Side-chain replacements in a minibinder against a polymerase beta nucleotidyltransferase domain-containing protein

Target sequence: MGTILDLLKDYLEGRKDVAFAFLFGSAARGKLRKEGDLDIAVYFWPEKDIEWEAFDRRYKGESSIALDLEGLLKKEVDLVVLNRARAVLADEIVRKGKPIIIKDRGIFMNFLCIVSDEAEYVRNWFETYYRERRIASNR

Starting binder sequence: MSERELLRQIVEDSEEIMEEAGAIENTAYQILREDEDLDPEWMEILRRAYRIRRLAGGNKRIAERLLQ

Folding the sequences together gives this model.
Amino acid sequence: MGTILDLLKDYLEGRKDVAFAFLFGSAARGKLRKEGDLDIAVYFWPEKDIEWEAFDRRYKGESSIALDLEGLLKKEVDLVVLNRARAVLADEIVRKGKPIIIKDRGIFMNFLCIVSDEAEYVRNWFETYYRERRIASNR
Amino acid sequence: MSERELLRQIVEDSEEIMEEAGAIENTAYQILREDEDLDPEWMEILRRAYRIRRLAGGNKRIAERLLQ
């Protein structure tokens, strides 16, 4: 695992298009099987302000990152593009995943705040809904 | 106390909460910009303060709509 993380770090540090990247899934928890896939998430530099939920946006580096890493590591790589990931997945990746690189801490911290706030809102919707129903039925 | 007075009090309290949370947020942000290790406890503080400020801002907007 340390060797894989070192290779990931060296490769992604060398790219100019990735602002931060995370290892997630079973590999981040130390449970990677020898034949299991690597779950990698990348955030590409935004052109303006922070880009999130840019569902129609494609980045030139997407295909080359996955292919290069598969060749380097001799493992299949599942690549998530955080710029268009949904809130709950993005939040889990940045809170529970293992950072590979963070080239701009300000961009990362802004992303963290925005996605965590949105994911918390989604999670709390169910709790509020059931709480309101319990209050009404207890009258 | 009238509903309008209660709504005005909510606006004022929300503004104070936003100011306090914003100050915490700014402190955590400045610490983390210079922290090579990105201290997870300061990251959590930043995240919580941002969320508090956003929720108070939402409460303020709701109260302001009701006052219009």

All structures and binding outcomes here were predicted computationally, and none was measured in an experiment.

1. In the R33→E/R54→W mutant, the binder's predicted hold on the target was far weaker than that of the starting sequence. Binder R33, in helix 1, had made a backbone hydrogen bond to target R105, and binder R54, in helix 2, had formed a salt bridge with target D117. The mutant could not be placed reliably on the target. Tryptophan cannot supply that charge pairing, which may have contributed, but the effects of the two replacements could not be separated.

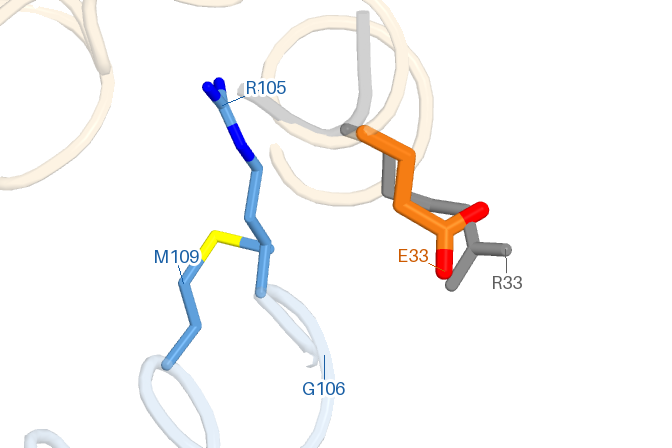
The R33→E site near target R105, G106 and M109, with the old side chain in gray, the new one in orange and target residues in blue. In every panel, a dashed line is a polar contact in that particular model; the text goes by what most predictions agree on, which may be fewer bonds.

2. For R47→V, the computed result was a large gain in binding over the parent sequence. Binder R47, in helix 2, had rested against target R95, L112 and S116, bringing two positive charges together. Valine kept the L112 and S116 contacts, and target R95 now formed a salt bridge with binder E44, so relief of repulsion was a likely reason. Binder L38 also picked up target P99 and I102, while binder Y50 lost target I114. This mutant became the parent sequence.

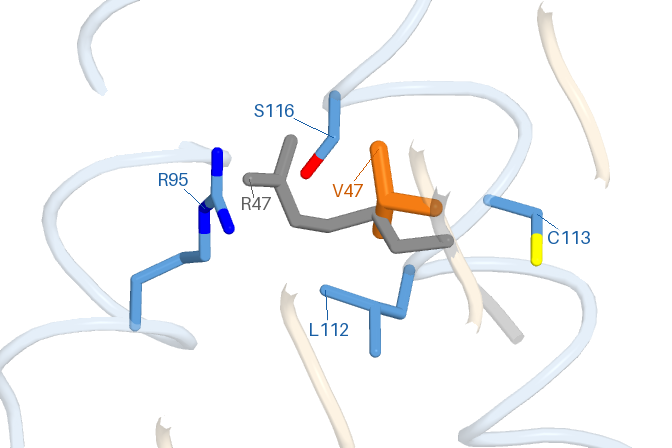
R47→V with target R95, L112, C113 and S116.

3. Against the parent sequence, M43→F lost heavily on predicted binding. Binder M43, in helix 2, had nestled against target R95, F108 and L112, whereas phenylalanine gave no dependable bound arrangement. Both side chains are hydrophobic, so shape was the probable problem: methionine can bend into a space that a rigid ring cannot fit.

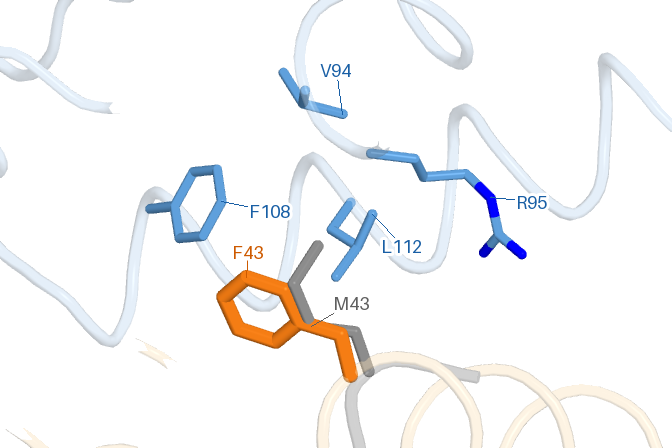
M43→F with target V94, R95, F108 and L112.

4. The binder bearing Y50→M was predicted to stick far worse than the parent sequence. The ring of binder Y50, in helix 2, had lain across target C113 and D117. With methionine, the binder's placement became uncertain, leaving no new contacts to interpret. A thin, flexible chain may have been a poor substitute for a broad aromatic face.

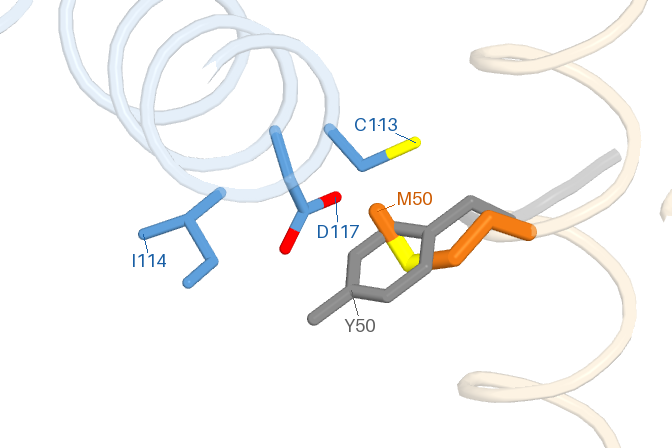
Y50→M beside target C113, I114 and D117.

5. The short version for V47→S was worse predicted binding than the parent sequence. Serine made a hydrogen bond to target R95 but gave up valine's contacts with target L112 and S116. The polar bond apparently did not repay the lost packing, suggesting that this position benefited from nonpolar bulk as well as from the absence of a positive charge.

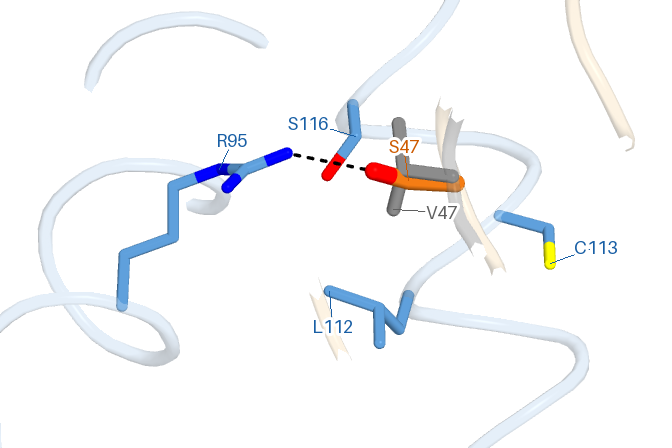
V47→S among target R95, L112, C113 and S116.

6. Taken on its own, R54→D appeared to strongly disfavor modelled binding. It put a negative charge where the parent's arginine had paired with target D117, which is also negative. The binder adopted a different pose, in which its D54 formed salt bridges with target R58 and R84 and a backbone hydrogen bond to that R58. Repulsion may have driven the move, and the new pairings did not make up for it.

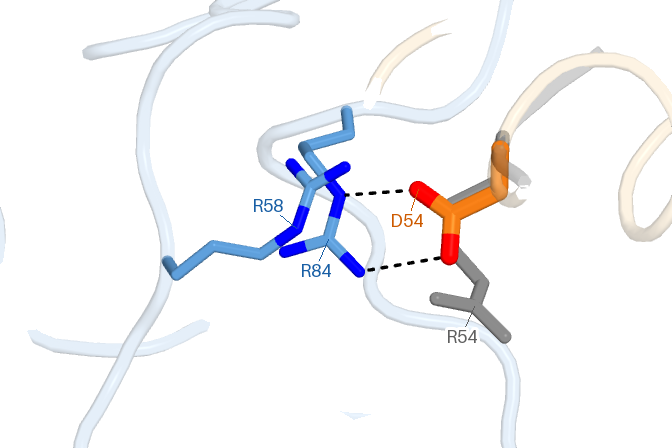
R54→D with target R58 and R84, the old binder superimposed on the new pose.

7. In the Y29→H mutant, the binder's predicted hold was essentially unchanged. Binder Y29, in helix 1, had touched target G106 and M109, and the smaller histidine ring reached only M109. The glycine contact therefore seemed to contribute little. The parent sequence kept its tyrosine.

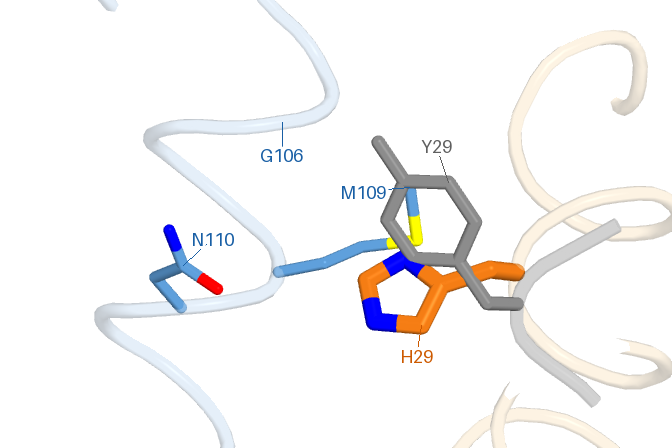
Y29→H near target G106, M109 and N110.

8. For Y50→W, computed binding came out about level with the parent sequence. Tryptophan retained the contacts with target C113 and D117 and added I114. Elsewhere, binder V47 gained target C113, while binder R54 lost its packing against target D117. A larger aromatic ring seemed acceptable, but its extra reach brought no net benefit, and it was not carried forward.

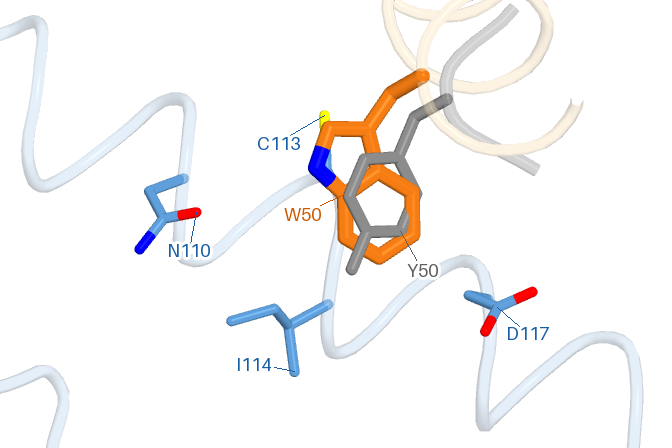
Y50→W with target N110, C113, I114 and D117.

9. Against the parent sequence, Y29→R won on predicted binding. Arginine still leaned on target M109 and traded the contact with target G106 for a hydrogen bond to target N110. Its long hydrocarbon stem and hydrogen-bonding tip plausibly suited this pair of nonpolar and polar neighbors. Binder R33 lost its backbone hydrogen bond to target R105. This mutant became the parent sequence.

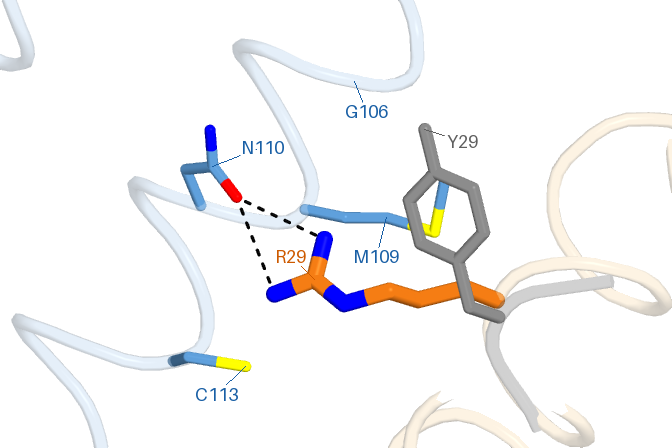
Y29→R beside target G106, M109, N110 and C113.

10. The binder bearing R33→Q/D35→A was expected to stick better than the parent sequence. Binder Q33, like the arginine before it, only grazed the target, and A35, in the binder's loop, kept the backbone hydrogen bond to target R105. That arginine gained a backbone hydrogen bond from binder E36 and a contact with binder L38, which let go of target P99. The loop may have settled better around target R105, though neither replacement could be credited alone. Both were carried forward.

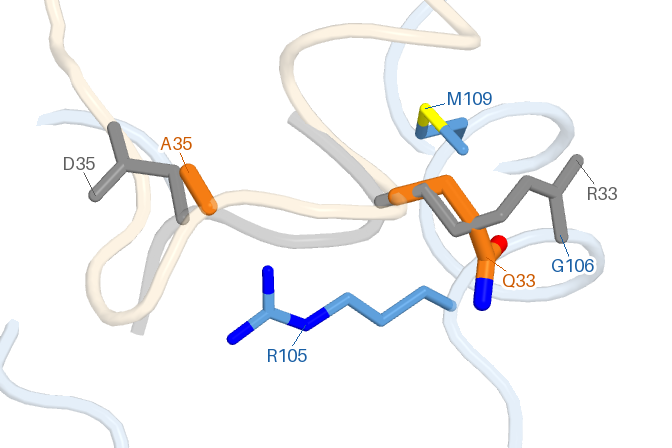
R33→Q/D35→A with target R105, G106 and M109.

11. In short, R54→F gave worse predicted binding than the new parent sequence. Arginine had both packed against target D117 and formed a salt bridge with it, whereas phenylalanine hardly reached it. With no other replacement involved, the loss suggested that bulk could not stand in for a positive charge opposite this aspartate.

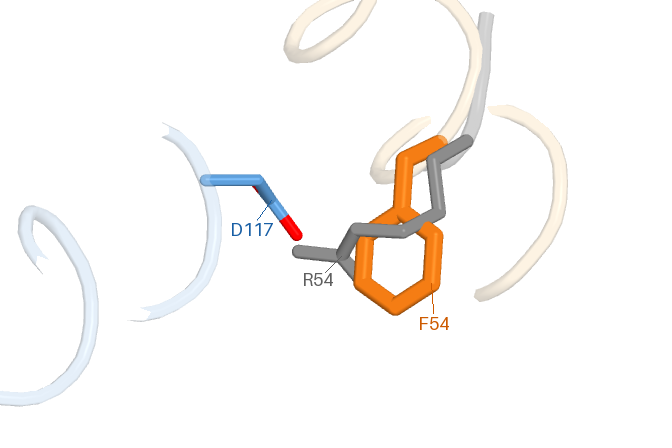
R54→F opposite target D117.

12. Taken together, L46→F/R54→I appeared to strongly disfavor modelled binding. In binder helix 2, F46 kept leucine's contacts with target M109 and C113 and added L112, but I54 lost the salt bridge to target D117 and found no lasting partner. Binder R29 also lost its hydrogen bond to target N110, while binder Q33 gained a contact with target M109. The missing salt bridge probably mattered, and the phenylalanine's own effect remained unknown.

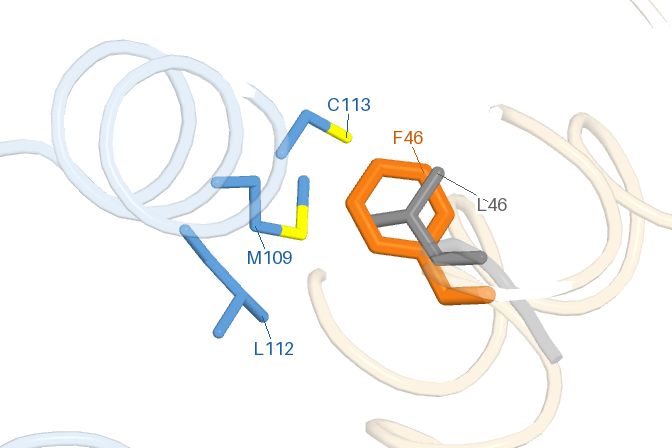
The L46→F site with target M109, L112 and C113.

13. In the Q33→M mutant, the predicted hold on the target was about the same as the parent's. Glutamine had only brushed target R105, G106 and M109, while methionine settled against R105. The added contact made no evident difference, as might be expected at the edge of an interface, and glutamine stayed.

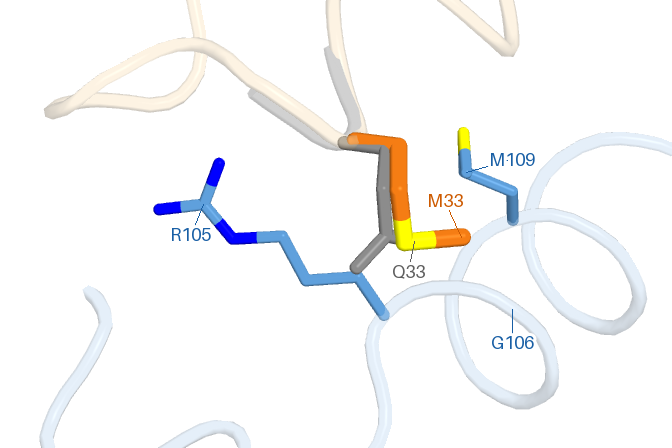
Q33→M near target R105, G106 and M109.

14. For M43→Y/R54→N, the computed result was a large loss of binding relative to the parent sequence. Tyrosine kept methionine's contacts with target F108 and L112 but not R95. Asparagine offered target D117 a neutral hydrogen bond in place of a salt bridge. Either could have hurt, since a ring at binder position 43 and removal of binder R54 had each fared poorly alone.

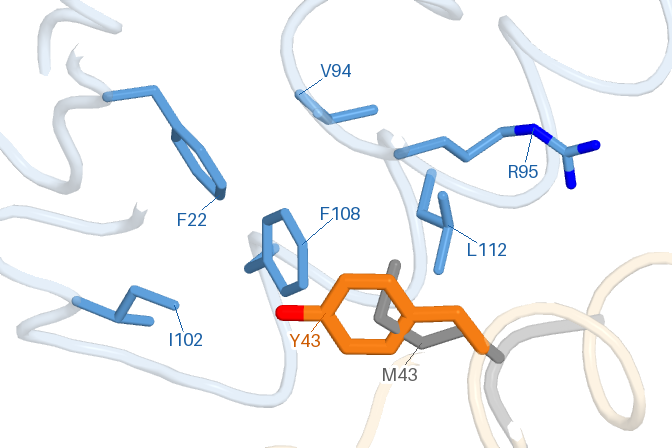
The M43→Y site amid target F22, V94, R95, I102, F108 and L112.

15. Against the parent sequence, L32→M/Y50→L lost on predicted binding. In binder helix 1, M32 preserved both the backbone hydrogen bond to target R105 and the contact with target M109. Binder L50 still touched target C113 but no longer D117, while binder R51 gained a salt bridge with target E120. Losing the aromatic ring was the likelier cause, consistent with Y50→M, although neither replacement was tested separately.

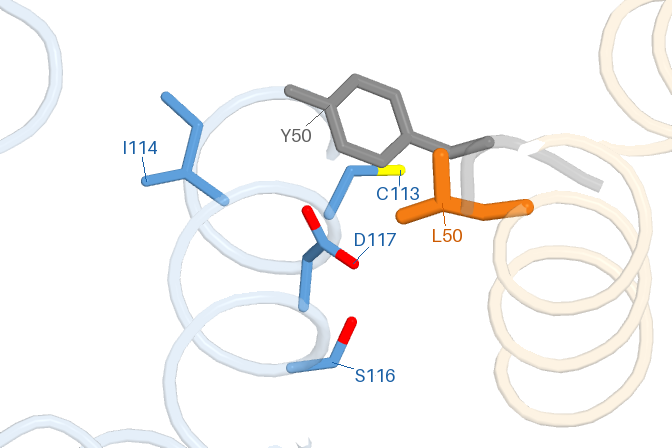
The Y50→L site with target C113, I114, S116 and D117.

16. The binder bearing R29→P/A35→I was predicted to stick far worse than the parent sequence. Proline kept the contact with target M109 but lost the hydrogen bond to target N110. Isoleucine lay against target P99, I100, I101 and I102 instead of bonding through the backbone to target R105. Binder E36 and L38 lost that arginine too, and L38 now touched target F22. Proline may have strained helix 1, and isoleucine may have displaced the loop, but their shares of the loss were unresolved.

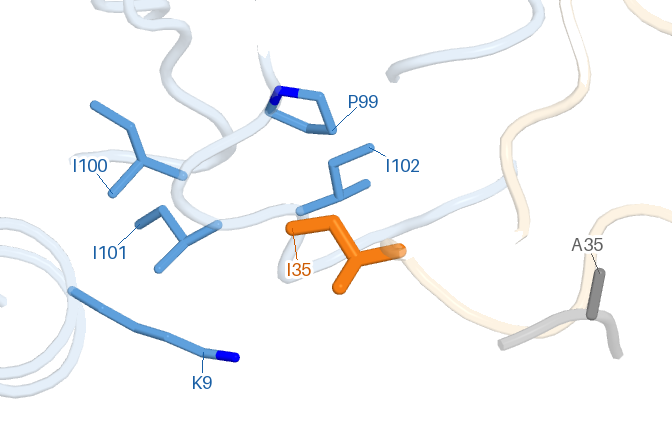
The A35→I site with target K9, P99, I100, I101 and I102, the old binder superimposed on the new pose.

17. The short version for R29→E was worse computed binding than the parent sequence. Glutamate still rested on target M109 but lacked the hydrogen bond to target N110. Every side chain tried at this binder position reached that methionine, and only arginine bonded to the asparagine, which pointed to this bond as the source of its advantage.

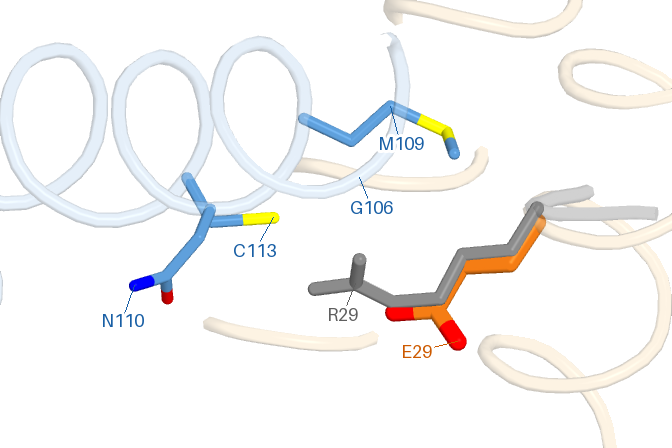
R29→E beside target G106, M109, N110 and C113.

18. Taken on its own, L46→R appeared to disfavor predicted binding by a wide margin. Binder L46 had sat against target M109 and C113, and the mutant yielded no trustworthy complex. Burying a charge against these nonpolar side chains would strip away its water without offering a partner, which was a plausible reason for the loss.

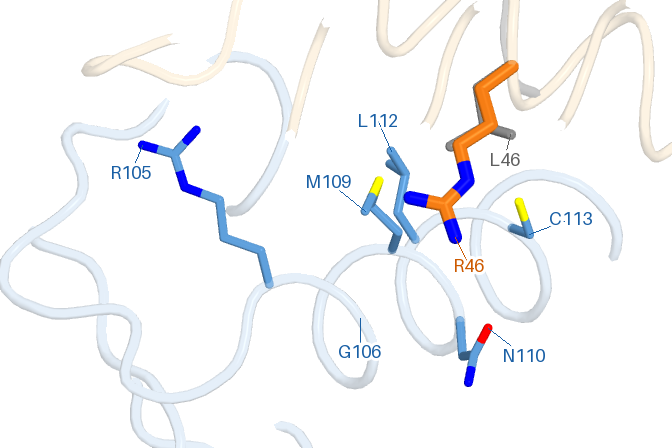
L46→R, superimposed on the earlier design's pose, with target R105, G106, M109, N110, L112 and C113.

The best design overall was mutant 10, which carried Y29→R/R33→Q/D35→A/R47→V. It had a confidently modelled interface and was predicted to bind far better than the starting binder.

Final binder sequence: MSERELLRQIVEDSEEIMEEAGAIENTARQILQEAEDLDPEWMEILVRAYRIRRLAGGNKRIAERLLQ

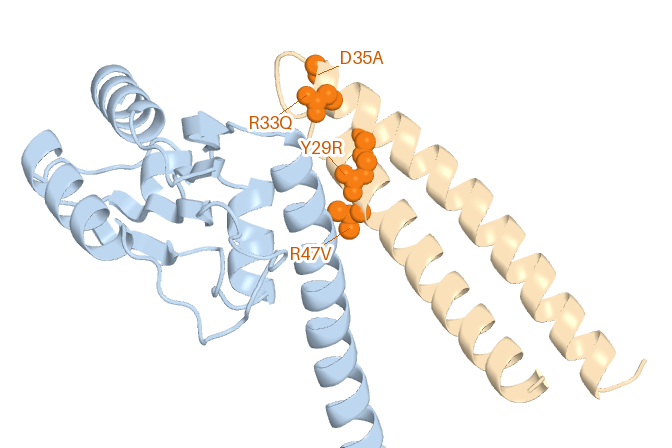
The whole final complex, with the target in pale blue, the binder in pale orange and side chains that differ from the start as orange spheres.

The predictions favored a binder that covered the target's helical patch of F108, M109, L112 and C113 with well-fitted hydrophobic side chains. On the binder, that meant a flexible methionine at 43, leucine at 46, a compact valine at 47 and an aromatic ring at 50, where tyrosine and tryptophan did about equally well. Binder L32 and L38 added to this cover.

Around that patch, the favored design matched the target's polar groups. Binder R51 and R54 paired with target D117, binder E44 paired with target R95, and binder R29 hydrogen-bonded to target N110. Binder L32, A35 and E36 held target R105 through backbone hydrogen bonds, with Q33 and A35 favored as a pair. Binder E36, L38, E44 and R51 were never replaced, so their roles rested on modelled contacts alone.

The predictions argued against arginine or serine at binder position 47, a rigid ring at 43, arginine at 46, a nonaromatic residue at 50, glutamate at 29, and proline at 29 combined with isoleucine at 35. Most consistently, they favored keeping an arginine opposite target D117, since every mutant that replaced binder R54 was predicted to bind worse.